Biochemist: The target is a BrnT family toxin from Pseudomonadota: MRVHFDPAKNERNVRNRGLSFELAAEFDFETALVYVDERRDYGETRYVALGLLDGRLHVLCFTEASDGIRVISFRKANSREVSRYAKVESSR

The starting binder is a nanobody: DVQLVESGGGLVQPGGSLRLSCAASGRISGILTMGWFRQAPGKEREFIGAISISTGIPYYAVSEKGRFTISRDNSKNTLYLQMNSLRPEDTAVYYCAASQTSPLNRNNIGSAYWGQGTLVTVSS

In silico complex, binder last:
């Protein structure tokens, strides 16, 4: 699975959060909670995934590409999101 | 044309688990998404979740609380719904759907192929 992204957006995310979009290749989609983002009409389908990267919970927003995904945003999860993930994981 | 056949429904006690299967056949090469819906008596059909065929990434209705897991086997012709911690309100007919468009959700069902459904009853 390939990871695509806007280099300028990635540079800002590294500067502001210390988190490269390239690391989405190591994101654990198998155990993630993934939803379609219906908050707006973006002109494309966007997904929000709550899942683990190196044992820390992250939020990955992405779209589909023919050979993988295109990353829109990537950040660490907040405490509310950690609690939501933990509750779901115990129900699996 | 695509044919979808659900199986695995039945009667289960509260707190129990059930795995539904959906066998797909026919002209499946154009299918981009497969997923699960359900319809309880007197209610609207409810989106549960779907899986992208190209990425293999499952996604769920925002209301889904994690008791249900969607997967597809390595042959890529059978979709599963694993249901855990079942409750009486999960009683419904469960439908498999396949779409040539992405995503599959309640807002994008007009072009989907549908199975005939399998009944799940959760009762003590």
């Amino acid at each position: 699975m390939r990871v695509h992204f806007d280099p300028a957006k990635n540079e800002r995310n590294v500067r502001n959060r210390g988190l490269s979009f390239e690391l989405a290749a190591e994101f654990d989609f198998e155990t993630a909670l993934v939803y379609v983002d219906e908050r707006r009409d973006y002109g494309e389908t966007r997904y929000v995934a709550l899942g683990l990267l190196d044992g820390r919970l992250h939020v990955l927003c992405f779209t589909e590409a023919s050979d993988g995904i295109r990353v829109i945003s990537f950040r660490k999860a907040n405490s509310r999101e950690v609690s939501r993930y933990a509750k779901v994981e115990s129900s699996r | 044309d695509v044919q979808l056949v659900e199986s695995g429904g039945g009667l289960v006690q509260p707190g129990g688990s059930l795995r539904l299967s959906c066998a797909a056949s026919g002209r499946i090469s154009g299918i981009l998404t497969m997923g699960w819906f359900r319809q309880a008596p007197g209610k609207e059909r409810e989106f549960i979740g779907a899986i992208s065929i190209s990425t293999g990434i499952p996604y769920y209705a925002v209301s889904e609380k994690g008791r249900f897991t969607i997967s597809r086997d390595n042959s890529k012709n059978t979709l599963y719904l694993q249901m855990n911690s079942l409750r009486p309100e999960d009683t419904a007919v469960y439908y498999c759907a396949a779409s040539q468009t992405s995503p599959l959700n309640r807002n994008n069902i007009g072009s989907a192929y549908w199975g005939q459904g399998t009944l799940v009853t959760v009762s003590s």

With each chain numbered sequentially, not by an antibody scheme, how does it sit?

Structural biologist: All structures and outcomes here are computed, not measured, and each ranking reflects a model's assessment of the predicted interface. The nanobody lies against the target's strands. In CDR2, Ile57 nestles against target Phe29, Val34 and Phe62, while Tyr59 covers target Val34, Val36 and Tyr47. Binder Ser52 hydrogen-bonds to target Glu64, and framework Tyr60 pairs backbones with target Val34. In CDR3, Ser102 hydrogen-bonds to target Tyr47 and Glu64, and Pro103 rests on target Val36 and Thr45.

Biochemist: Call the best binder so far the parent sequence. What do its first mutations, Tyr59Trp and Asn105Val, do?

Structural biologist: The pair ranks far worse. Binder Tyr59 lies on target Val34, Val36 and Tyr47, and Asn105 only grazes target Glu38, but the variant cannot be placed reliably. Tryptophan may be too bulky, though this trial cannot separate the mutations.

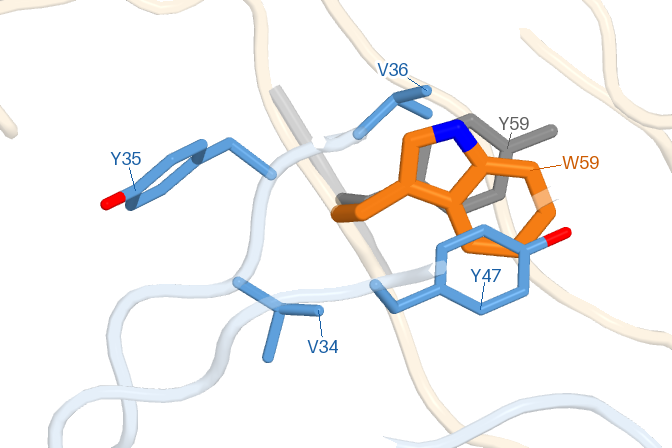
Tyr59Trp near target Val34, Val36 and Tyr47, with the old side chain gray, the new one orange and target residues blue. Each close-up shows one of several predicted models, with close polar atoms joined by dashes; the text goes by what most predictions agree on, which may be fewer bonds.

Biochemist: What about Pro103Val alone?

Structural biologist: It ranks far worse. The proline's fit against target Val36 and Thr45 gives way to an uncertain docking. Valine is also nonpolar, so I suspect the ring's shape or its restraint on the loop matters.

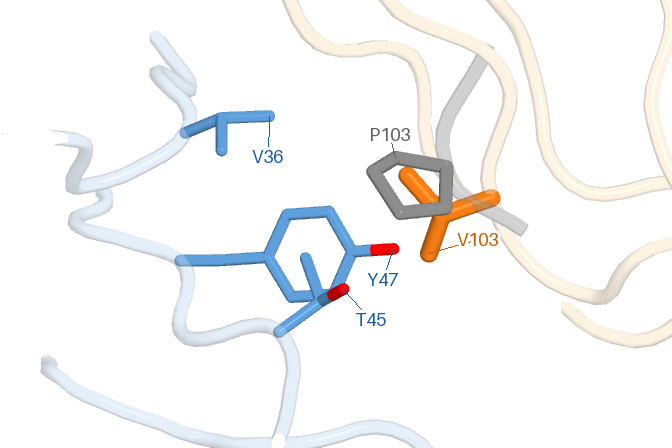
Pro103Val beside target Val36, Thr45 and Tyr47.

Biochemist: And Ile57Leu with Asn107Asp?

Structural biologist: Far worse again, with no dependable pose. Binder Asn107 has no steady partner, whereas Ile57 fits against target Phe29, Val34 and Phe62. Leucine branches farther from the backbone and may fit that hydrophobic patch poorly, but the added negative charge could also contribute.

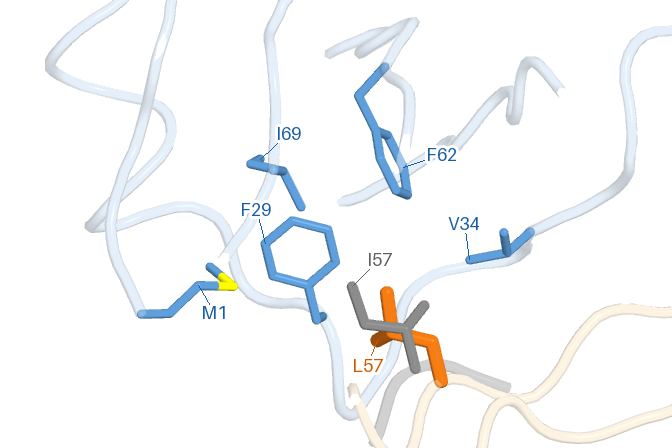
Ile57Leu among target Phe29, Val34, Phe62 and Ile69.

Biochemist: How does Ile57Val fare by itself?

Structural biologist: It too ranks far worse. Valine is just one carbon smaller, yet the binder no longer settles convincingly. Reaching target Phe29, Val34 and Phe62 apparently takes isoleucine's full length and shape.

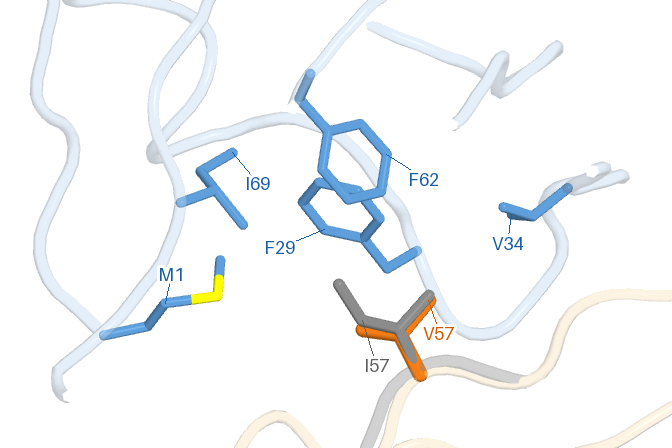
Ile57Val laid onto the earlier design's pose, near target Phe29, Val34 and Phe62.

Biochemist: What happens with Tyr59His and Ser102Arg?

Structural biologist: The ranking is about unchanged, so the parent sequence stays. Histidine keeps tyrosine's packing on target Val34, Val36 and Tyr47, suggesting another flat, single ring can serve. Binder Arg102 loses serine's hydrogen bonds to target Tyr47 and Glu64, while binder Arg106 gains a salt bridge to target Glu38. Those changes may offset each other.

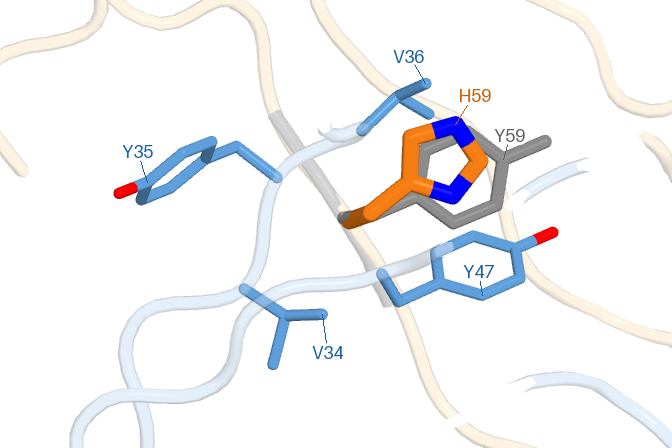
Tyr59His alongside target Val34, Val36 and Tyr47.

Biochemist: And Ser102Leu together with Pro103Gln?

Structural biologist: That ranks worse. Serine's bonds to target Tyr47 and Glu64 and proline's packing on target Val36 and Thr45 yield to an unreliable placement. The earlier valine result makes losing proline a plausible cause, although leucine also lacks serine's hydroxyl.

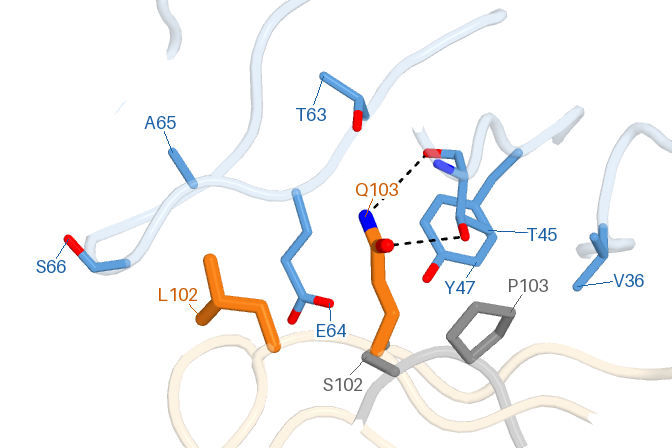
Ser102Leu and Pro103Gln near target Val36, Thr45, Tyr47 and Glu64.

Biochemist: What do Ile53Phe and Pro58Arg do?

Structural biologist: They rank better, and both enter the parent sequence. Binder Pro58 only brushes target Val34, but arginine forms a salt bridge with target Glu30 and hydrogen-bonds to its backbone. Binder position 53 has no steady contact before or after. A long, positive side chain reaching an acidic loop residue is the likelier explanation, though neither mutation is tested alone.

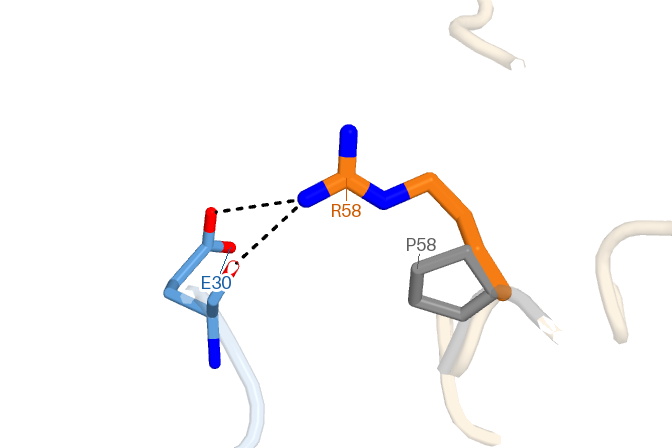
Pro58Arg with target Glu30.

Biochemist: On that parent sequence, how about Ile57Gln and Tyr59Lys?

Structural biologist: The result ranks far worse, and its pose is uncertain. The original side chains cover target Phe29, Val34, Val36, Tyr47 and Phe62. Burying an amide and a charge on that largely nonpolar surface probably costs favorable interactions with water.

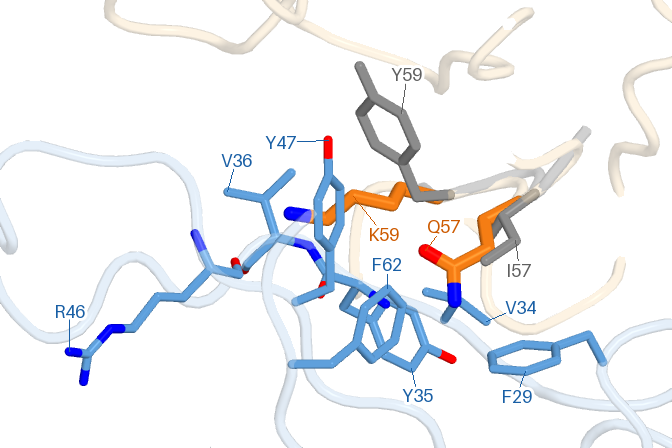
Ile57Gln and Tyr59Lys laid onto the earlier design's pose, near target Phe29, Val34, Tyr47 and Phe62.

Biochemist: And Thr55Asp with Tyr59Ile?

Structural biologist: Also far worse, without a trustworthy placement. In this parent sequence, Thr55 hydrogen-bonds to target Glu64 and lies against Gly68. Aspartate might repel that glutamate, while isoleucine removes the flat ring over target Val34, Val36 and Tyr47. Either could be responsible.

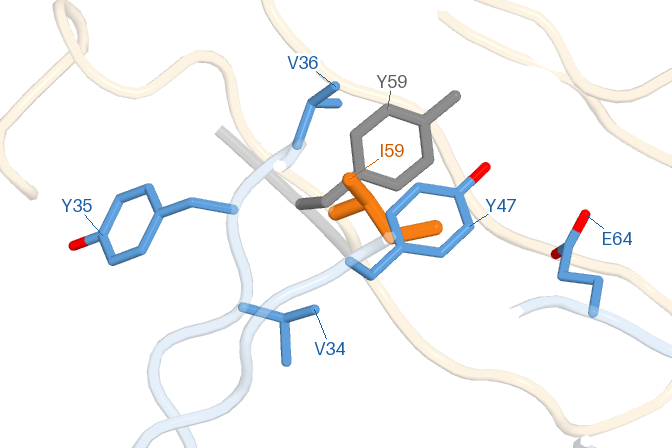
Tyr59Ile near target Val34, Val36, Tyr47 and Glu64.

Biochemist: What does Thr55His do alone?

Structural biologist: It ranks far worse. No reliable arrangement replaces threonine's contacts with target Glu64 and Gly68. Packing against glycine means approaching the backbone closely, so there may be room for a small hydroxyl side chain but not a ring.

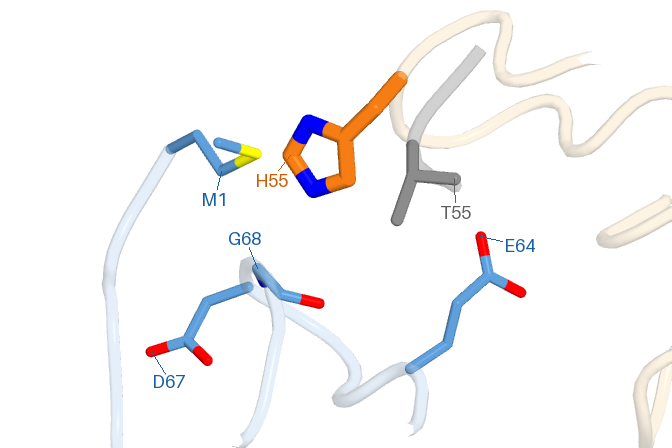
Thr55His beside target Met1, Glu64, Asp67 and Gly68.

Biochemist: How about combining Ile57Val with Pro103Asp?

Structural biologist: That combination ranks far worse and leaves the docking unresolved. It shortens the side chain on target Phe29, Val34 and Phe62 and removes the proline on target Thr45. Ile57Val is already damaging alone, so aspartate's share is unclear.

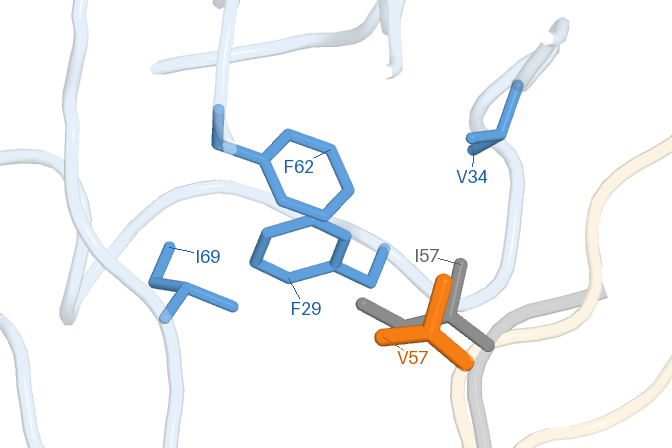
Ile57Val with target Phe29, Val34, Phe62 and Ile69.

Biochemist: And Leu104Ile?

Structural biologist: It ranks about level and is not kept. Neither side chain touches the target consistently, which probably explains the indifference to branching.

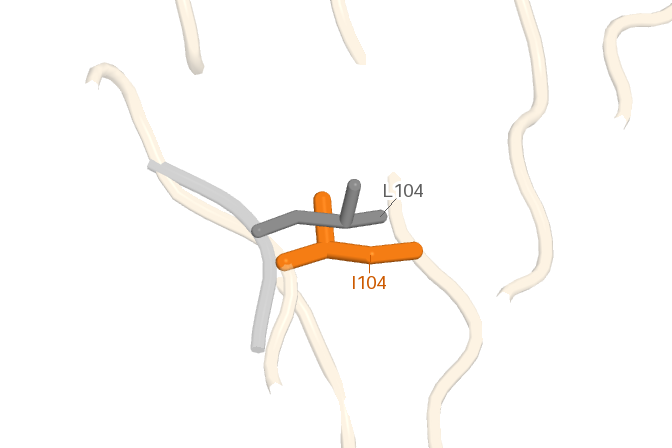
Leu104Ile, with no target residue close enough to draw.

Biochemist: What comes of Asn105Asp and Ile109Gln?

Structural biologist: This variant ranks better and becomes the parent sequence. Where binder Asn105 only skims target Val36 and Thr45, aspartate packs against the valine and hydrogen-bonds to the threonine. Its carboxylate is a good acceptor and may anchor the loop. Binder position 109 has no steady contact either way, but an indirect contribution remains possible.

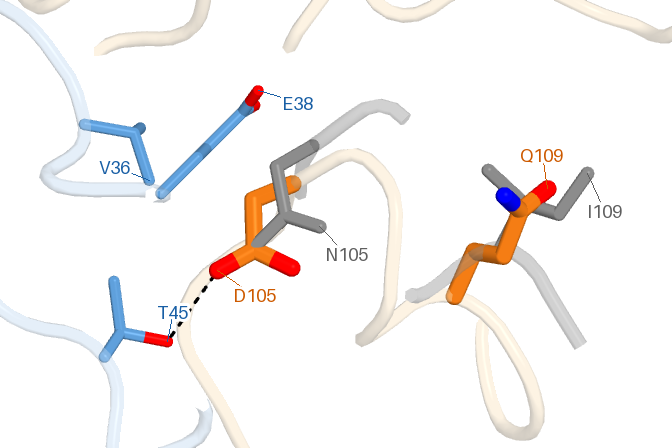
Asn105Asp and Ile109Gln, shown with target Val36, Glu38 and Thr45.

Biochemist: How does Tyr59Trp do on its own here?

Structural biologist: It ranks far worse. Tryptophan still covers target Val34, Val36 and Tyr47, but neighboring binder Tyr60 loses a backbone hydrogen bond that the parent sequence makes with target Val36. I infer that the larger ring disturbs the pairing of the backbones.

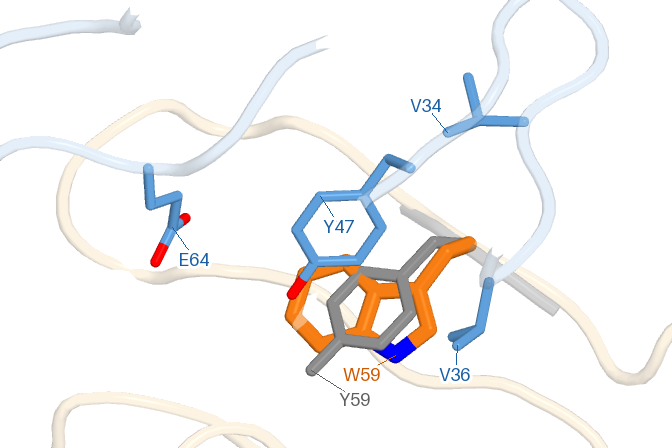
Tyr59Trp beside target Val34, Val36, Tyr47 and Glu64.

Biochemist: And Arg58Ile with Arg106Tyr?

Structural biologist: Together they rank worse. Binder Arg58 only grazes target Glu30 and Val34 in this parent sequence, and isoleucine retains just the light touch on the valine. Binder Tyr106 leans on target Glu38 where arginine makes a salt bridge. Losing positive charge near these glutamates probably hurts, though I cannot divide the effect.

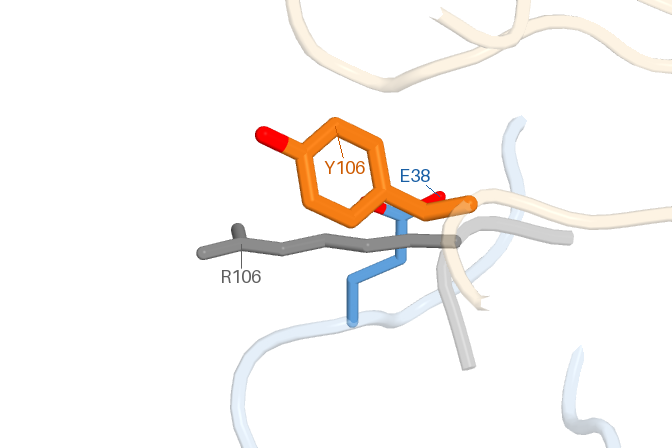
Arg106Tyr next to target Glu38.

Biochemist: What about Asp105Leu?

Structural biologist: That one ranks far worse. Leucine keeps neither the packing on target Val36 nor the hydrogen bond to Thr45. Binder Leu104 meets those residues instead, and binder Val62 gains contact with target Tyr35. Meanwhile, binder Thr55 leaves target Met1, binder Pro103 leaves target Thr45, and binder Tyr60 loses its backbone bond to target Val36. The aspartate seems to help position the wider interface.

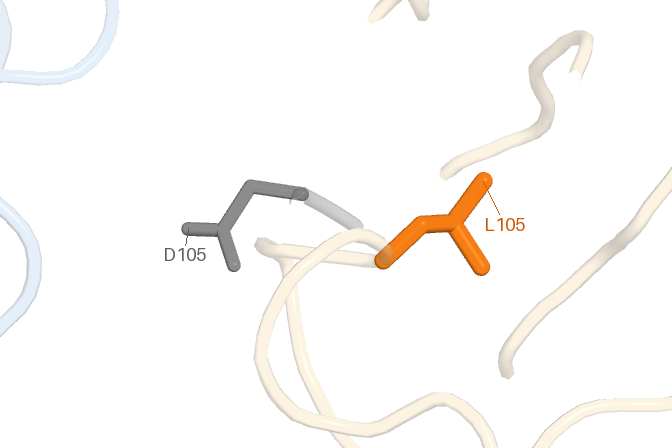
Asp105Leu, with the old binder laid onto the new pose and no target residue close enough to draw.

Biochemist: And Asn107Arg?

Structural biologist: It ranks better and joins the parent sequence. Asparagine has no steady partner, whereas arginine hydrogen-bonds to the backbone of target Arg40 and packs against Asp41. Its length probably brings that loop within reach, and its charge may suit the nearby acids.

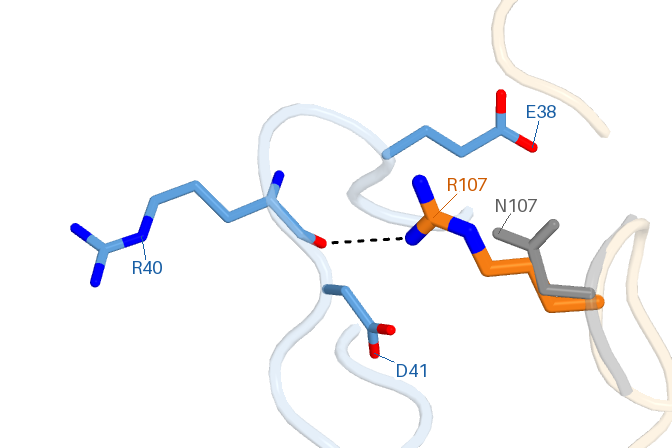
Asn107Arg near target Glu38, Arg40 and Asp41.

Biochemist: What happens with Ser52Asp and Arg107Asn?

Structural biologist: The pair ranks worse and is dropped. Binder Asp52 replaces a hydrogen bond to target Glu64 with a nearby like charge, and binder Asn107 gives up the contacts with target Arg40 and Asp41. The reversion undoes a gain, so any extra cost of repulsion is an inference.

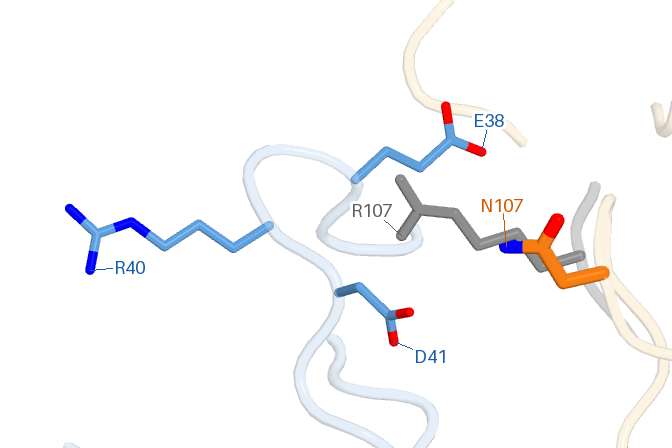
Arg107Asn near target Glu38, Arg40 and Asp41.

Biochemist: Which design is best overall?

Structural biologist: The one carrying Ile53Phe, Pro58Arg, Asn105Asp, Asn107Arg and Ile109Gln. It ranks far better than the start, with a confidently predicted interface: DVQLVESGGGLVQPGGSLRLSCAASGRISGILTMGWFRQAPGKEREFIGAISFSTGIRYYAVSEKGRFTISRDNSKNTLYLQMNSLRPEDTAVYYCAASQTSPLDRRNQGSAYWGQGTLVTVSS

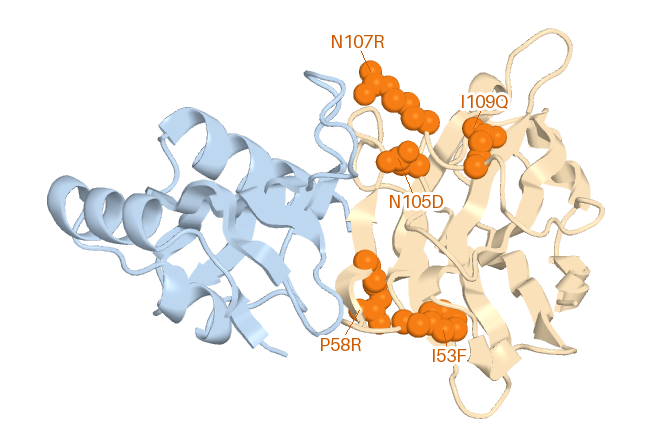
The final complex, with the target pale blue, the binder pale orange and side chains that differ from the start as orange spheres.

Biochemist: So what does this target want from a binder?

Structural biologist: The predictions favor a closely fitted hydrophobic center. That means isoleucine at binder position 57 against target Phe29, Val34 and Phe62, and a single ring at binder position 59, tyrosine or perhaps histidine, that lets binder Tyr60 pair backbones with target Val34 and Val36. Small hydroxyl side chains suit binder positions 52 and 55, near target Glu64 and Gly68. Binder Pro103 and Asp105 suit the surface around target Thr45, which also hydrogen-bonds to binder Asn108.

Around that center, they favor arginines reaching acidic loops: binder 58 to target Glu30, binder 106 to target Glu38, and binder 107 to target Asp41 and the Arg40 backbone, though only the last is tested alone. In the binder, they argue against reshaping Ile57, enlarging or removing the ring at 59, adding bulk at 55, replacing Pro103, making 105 hydrophobic and, less certainly, placing acids beside target Glu64.